# Binder variants against a Sphingomonas CheW-like domain-containing protein

Target sequence: MSGGDGTLQTIVFGIGDELFALPIGVVREILDHGPAFRVPNAPDWLIGLCDVRGLSVPMVDFRICLGLPSVAVTPATRVLVVESDTGGERPLVIGLVVDRVLDVSTWSREAIEPLPDTGTAWHSRHVVSVLRRDGGFVGLLELDGVLAGMAQILAQSGAAPPVAAVS

Starting binder sequence: SKFITERTENKIVVLIRDNGEPAELIVTKKEDSFVMEVRMPNRRSVYELPRQFKEPVLFMVEAVLFVFGPKSPRERRDIMREIRELLQ

A model of the two together, with the target as the first chain:
């Protein structure tokens, strides 16, 4: 947990009727949804490329990655520019499209609760814990889990060969 | 890398695993495109992108390696370096 003093600081964002959080330390910046260069034949969740300070950053439809509906862009739509250390030569920088950004919140360790066994939709959304606050729960995400979800989609989105294609 | 099972001028094949089962990540350079194929035991996913979209291909490859590739970050980095060279 970032913070080091028993607290966790996150950006809280919304997709549909649901709230999610990412640790602030992985978020480089928050941008309005702007134009992106489309990538032909890319997976549905890879919207395109966006120029961020001279870098060509993949724009990822985070709604699709979390198993939620993708909706049209509105004035509230935001891009979370996140950075993941995958152990490569340089960090992986990704633009995550979300429906809205609410706030930056600080959470005590007591507010972090385990994911309930009956939270199947949250498991498919790569939520690792829930954060309790007045008015309900916020799904805490780990960026590594987000990357795992993308990879699973990449590995499983293809068509199985037709039965008659064997030999 | 010991996980690269085939390397030609235009193709790299990487041994990956899906829940312990062997699988393959295949990256091919074609005249006008780059192809990433994920070949699991019972399904095959193929993504063919125009050559100007190298970075999206590398992004997808890195995501697949992070989850299905070697656990060592050093080995994943070595594989990524080889693939980046292929896509030059």

All structures and outcomes described here were computed by a structure prediction model rather than measured, and real binding may differ.

## 1. E48V+P73K

E48V+P73K ranked about level with the starting design, which remained the current lead. Binder strand position 48 hydrogen-bonded to target N41 through its backbone, so valine kept that bond. In the binder's second helix, K73 formed a salt bridge with target D85, while R77 lost its hydrogen bond to the backbone of target G87.

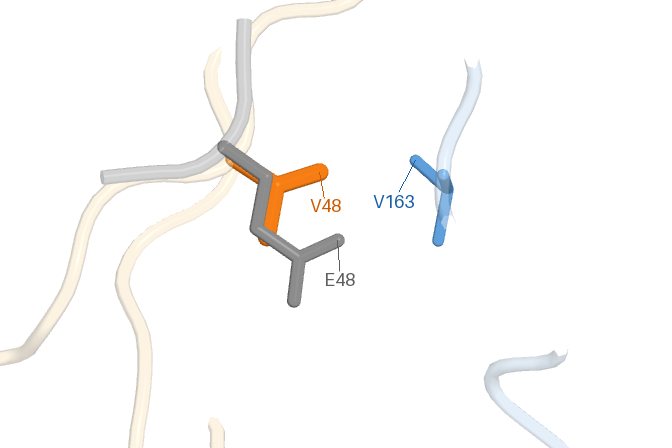
E48V near target V163, with the old side chain in gray, the new one in orange and the target in blue. The close-ups each come from a single predicted structure, whose polar contacts are dashed; the text follows the consensus of the predictions, so the two can differ.

## 2. D18V

The D18V variant scored above the starting design and became the current lead. Aspartate at this strand position had made no stable contact with the target, whereas valine rested against A155 in a target helix. A small nonpolar side chain probably suited the alanine methyl group better than a carboxylate did. Binder N19 also gained a hydrogen bond to target Q152, and binder M36 reached target L154, although binder M40 drew away from A155.

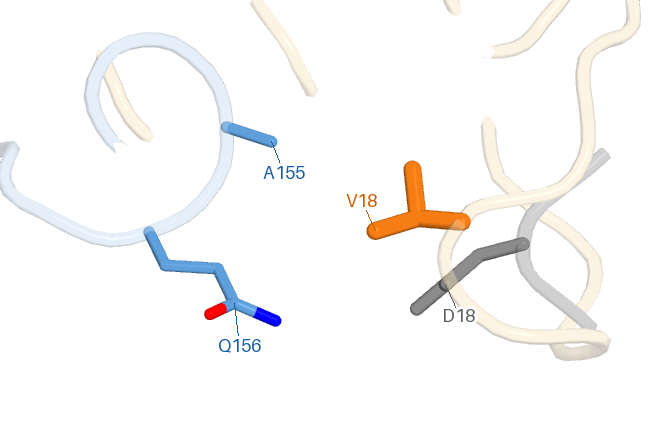
D18V with target A155 and Q156.

## 3. M40R+F66W

With M40R+F66W, the design ranked worse than the current lead, and both substitutions were dropped. R40, on a binder strand, added a hydrogen bond to the backbone of target A155. In the binder's first helix, W66 covered target T86, D144 and L147 as phenylalanine had. The contacts did not explain the decline or show which substitution caused it.

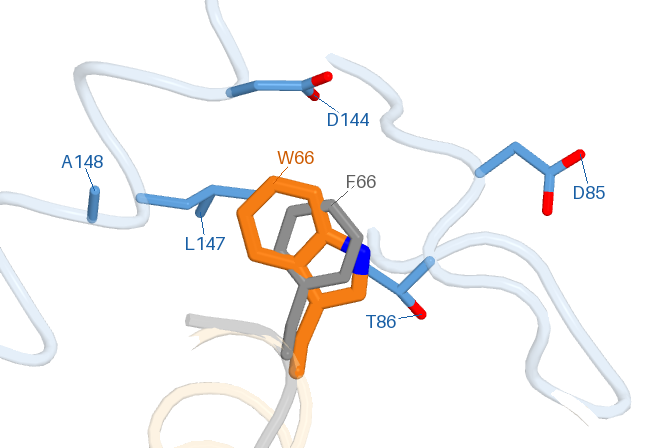
F66W with target D85, T86, D144, L147 and A148.

## 4. M36F+R77L

M36F+R77L left the ranking essentially unchanged and was not kept. Phenylalanine at binder strand position 36 met target L154, as methionine had. In the second helix, L77 still lay against target G88 and E89 but could not reproduce arginine's hydrogen bond to the G87 backbone. That bond therefore appeared dispensable.

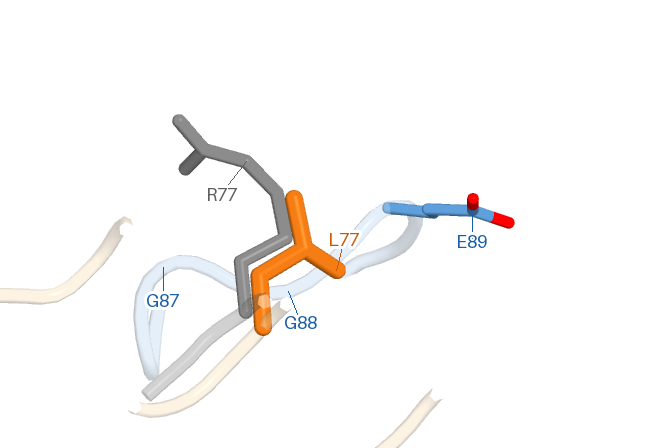
R77L beside target G87, G88 and E89.

## 5. P73K

On its own, P73K scored about the same as the current lead and was not adopted. Proline had only grazed target G87, while lysine lay against it and paired with the carboxylate of target D85. Salt bridges near solvent often contribute little because water competes for both charges, which may have been the case here.

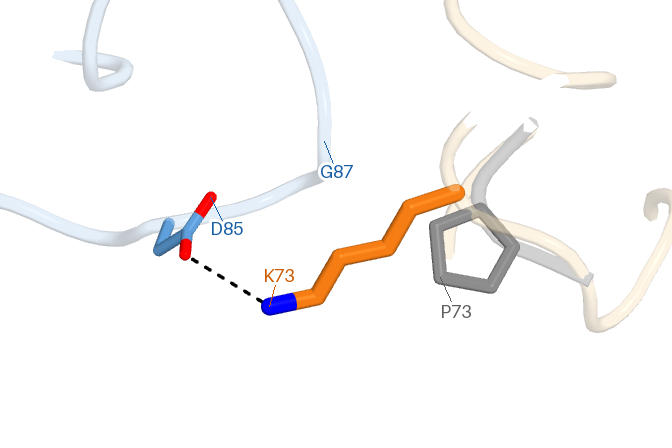
P73K with target D85 and G87.

## 6. P56V+P73K

P56V+P73K ranked better, and both substitutions entered the current lead. In the binder's first helix, P56 had touched target V39 and L49, whereas V56 touched L46 and L49. Binder F59 and M60 also reached target L46, and K73 again paired with target D85.

Since P73K alone had made no clear difference to the same design, the gain probably came from P56V, though a dependence on K73 was not excluded. Replacing the rigid proline may have let the helix settle more comfortably on this hydrophobic patch.

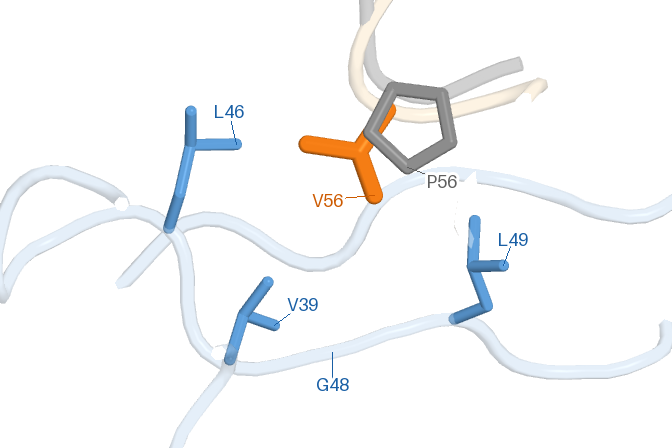
P56V with target V39, L46, G48 and L49.

## 7. S45L+R81N

The S45L+R81N variant scored far below the current lead and was discarded. Binder S45, on a strand, had hydrogen-bonded to the backbone of target A155, S157 and G158, where a helix gave way to a loop. Leucine, lacking a hydroxyl, only pressed against this stretch, and binder V18 and V38 lost contact with A155. In the second helix, the shorter, neutral N81 gave up the salt bridge to target E89. Losing either polar interaction could have contributed, and their effects were not separated.

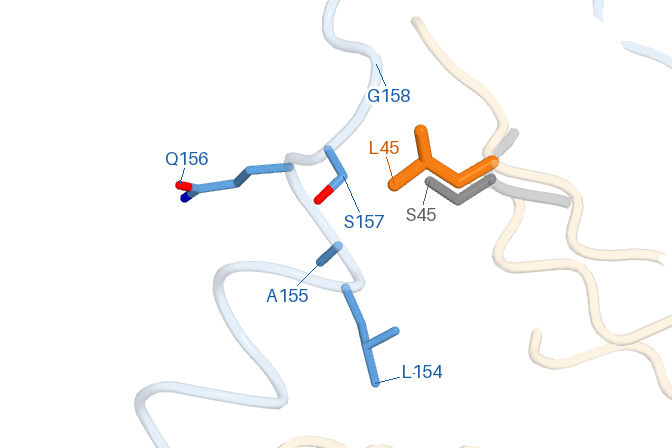
S45L alongside target L154 through G158.

## 8. N42G+P50A

N42G+P50A made no appreciable difference to the ranking, so the current lead stood. Binder loop residue N42 had only brushed target A160 and P161, and glycine made no lasting contact. Alanine at strand position 50 lost proline's contact with target P40. Neither original side chain seemed essential.

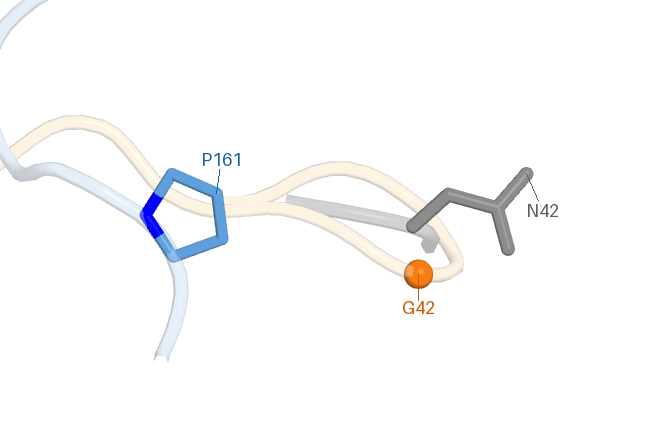
N42G near target P161.

## 9. L49I+E55D

The conservative pair L49I+E55D ranked alongside the current lead and was not carried forward. Binder I49 kept the strand's contacts with target V39 and N41 and added A42. In the first helix, D55 stayed against target S56, gained a hydrogen bond to it and touched target L49. Losses elsewhere, including binder F68 against target A155, may have offset these additions.

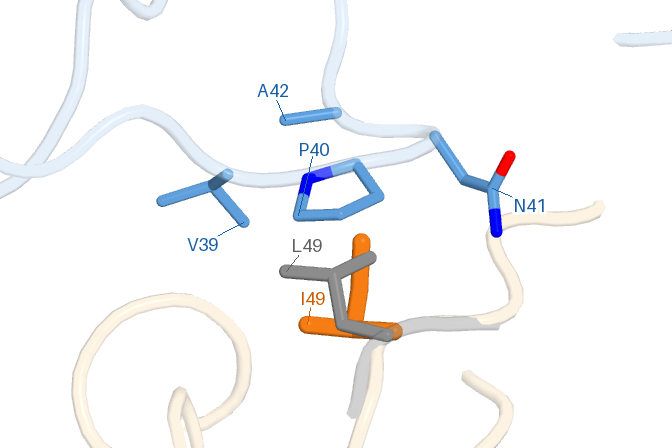
L49I with target V39, P40, N41 and A42.

## 10. F66K

F66K ranked worse than the current lead and was rejected. The phenylalanine ring in the binder's first helix had spanned target T86, D144 and L147, but lysine reached only T86 and formed no salt bridge with D144. Despite the nearby acid, this site appeared to favor a broad nonpolar face over a flexible, charged chain.

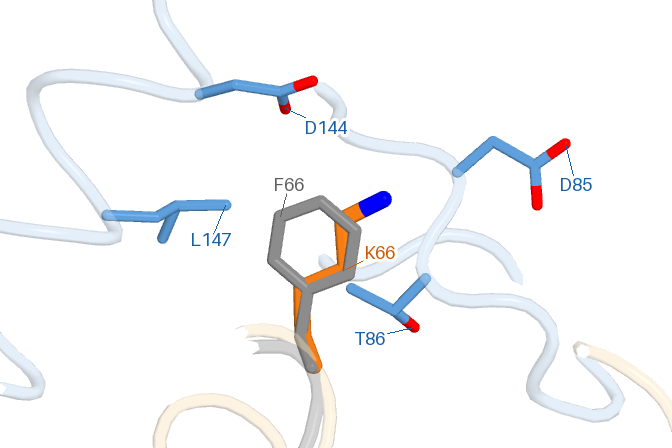
F66K with target D85, T86, D144 and L147.

## 11. V38W+F66N

Combining V38W+F66N put the design far below the current lead, and neither substitution was kept. Like lysine, the small, polar N66 retained target T86 but lost D144 and L147. On a binder strand, W38 kept valine's contact with target A155 and added both packing and a hydrogen bond at target L154. Removing the F66 ring probably accounted for part of the drop, but the bulk of tryptophan could also have been costly.

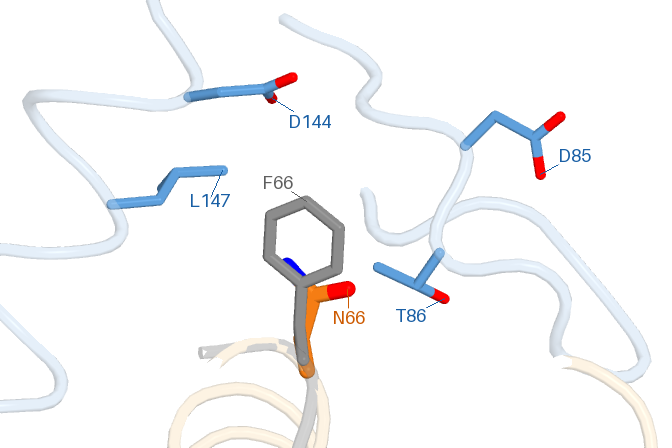
F66N with target D85, T86, D144 and L147.

## 12. R43Y

R43Y scored on a par with the current lead, which was retained. Tyrosine at this binder strand position preserved arginine's packing against target Q156 and the hydrogen bond to its backbone, and also reached target P162. Binder N19 meanwhile lost its bond to target Q152. The positive charge at position 43 was apparently unnecessary.

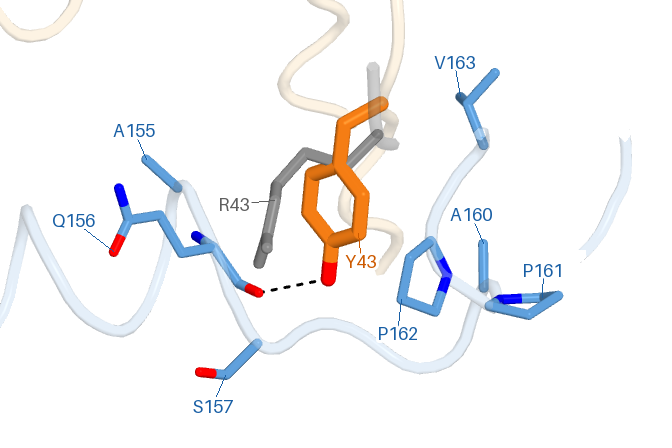
R43Y with target A155 through S157 and A160 through V163.

## 13. F59M+A63I

F59M+A63I scored above the current lead and replaced it. Both positions lay in the binder's first helix, about a turn apart. F59 had contacted target L46, P58, L92, I94 and L147, while methionine covered a smaller area at W45 and P58. A63 had scarcely reached target A151, but isoleucine fitted against L92, M150, A151 and L154.

The larger side chain at 63 plausibly filled hydrophobic space that alanine had left open, with flexible M59 making room for it. Neither was tested alone, so the credit belonged to the pair.

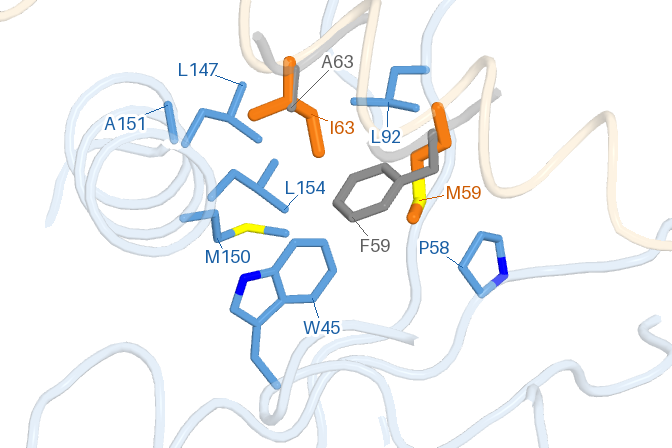
F59M+A63I with target W45, P58, L92, L147, M150, A151 and L154.

## 14. Y47E+R76A

Y47E+R76A ranked worse than the current lead and was set aside. Binder strand residue Y47 had bridged target A42 and P43 on one side and L154 and G158 on the other, hydrogen-bonding to the backbone of I153 and G158. Glutamate kept only the P43 contact. In the second helix, A76 lost arginine's hydrogen bond to the backbone of target T86. Either loss, or both, could have explained the result.

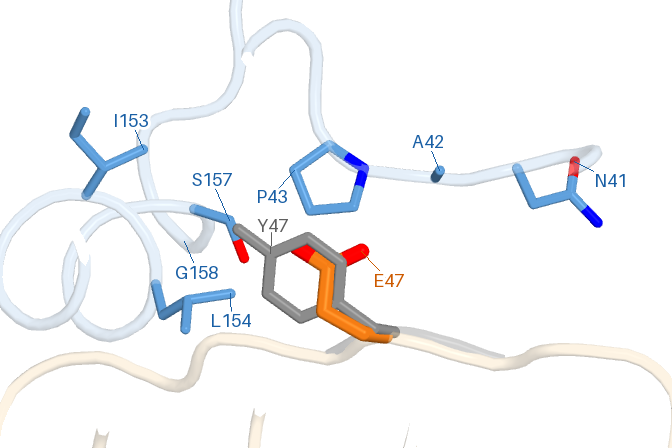
Y47E with target N41, A42, P43, I153, L154, S157 and G158.

## 15. V38F

With V38F, the ranking hardly moved, and valine stayed. The ring extended this binder strand position's reach from target A155 to L154, but binder V18 lost its own contact with A155, suggesting an even trade. An aromatic side chain was thus tolerated here, although that did not establish whether the larger tryptophan had been harmless.

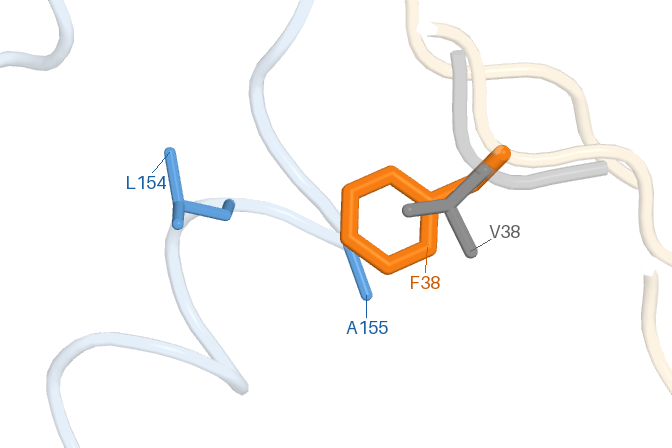
V38F with target L154 and A155.

## The final design

The best design was variant 13, which carried D18V+P56V+F59M+A63I+P73K. It ranked far better than the starting design, and its interface was predicted with confidence.

Final binder sequence: SKFITERTENKIVVLIRVNGEPAELIVTKKEDSFVMEVRMPNRRSVYELPRQFKEVVLMMVEIVLFVFGPKSKRERRDIMREIRELLQ

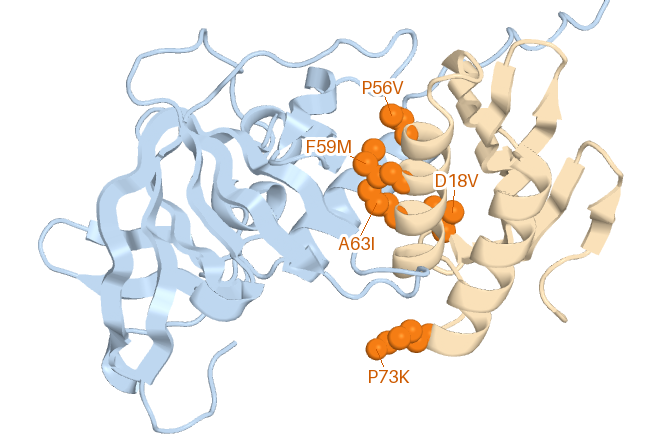
The whole final complex, with the target in pale blue, the binder in pale orange and the side chains that differ from the start as orange spheres.

## What the predictions favored for this target

The predictions favored well-fitted nonpolar side chains along the binder's first helix. V56 sat on target V39 and L49, M59 on target W45 and P58, and I63 among target L92, M150, A151 and L154. Phenylalanine was the preferred residue at 66, across target T86, D144 and L147. On the binder's strands, valine was favored over aspartate at 18, facing target A155, while position 38 accepted valine or phenylalanine.

Around this core, the better designs kept binder S45 and Y47, whose hydroxyl-bearing side chains suited the target backbone from I153 to G158. They also kept binder R76 and R81, which reached the backbone of target T86 and the carboxylate of E89, respectively. The evidence for these positions came only from paired substitutions.

The predictions argued against a polar or charged residue at binder position 66, and against S45L+R81N, Y47E+R76A and M40R+F66W. An extra salt bridge or a larger ring did not by itself raise the ranking. Gains in predicted binding came with aliphatic side chains placed against the target's hydrophobic surface, with S45, Y47 and F66 left in place.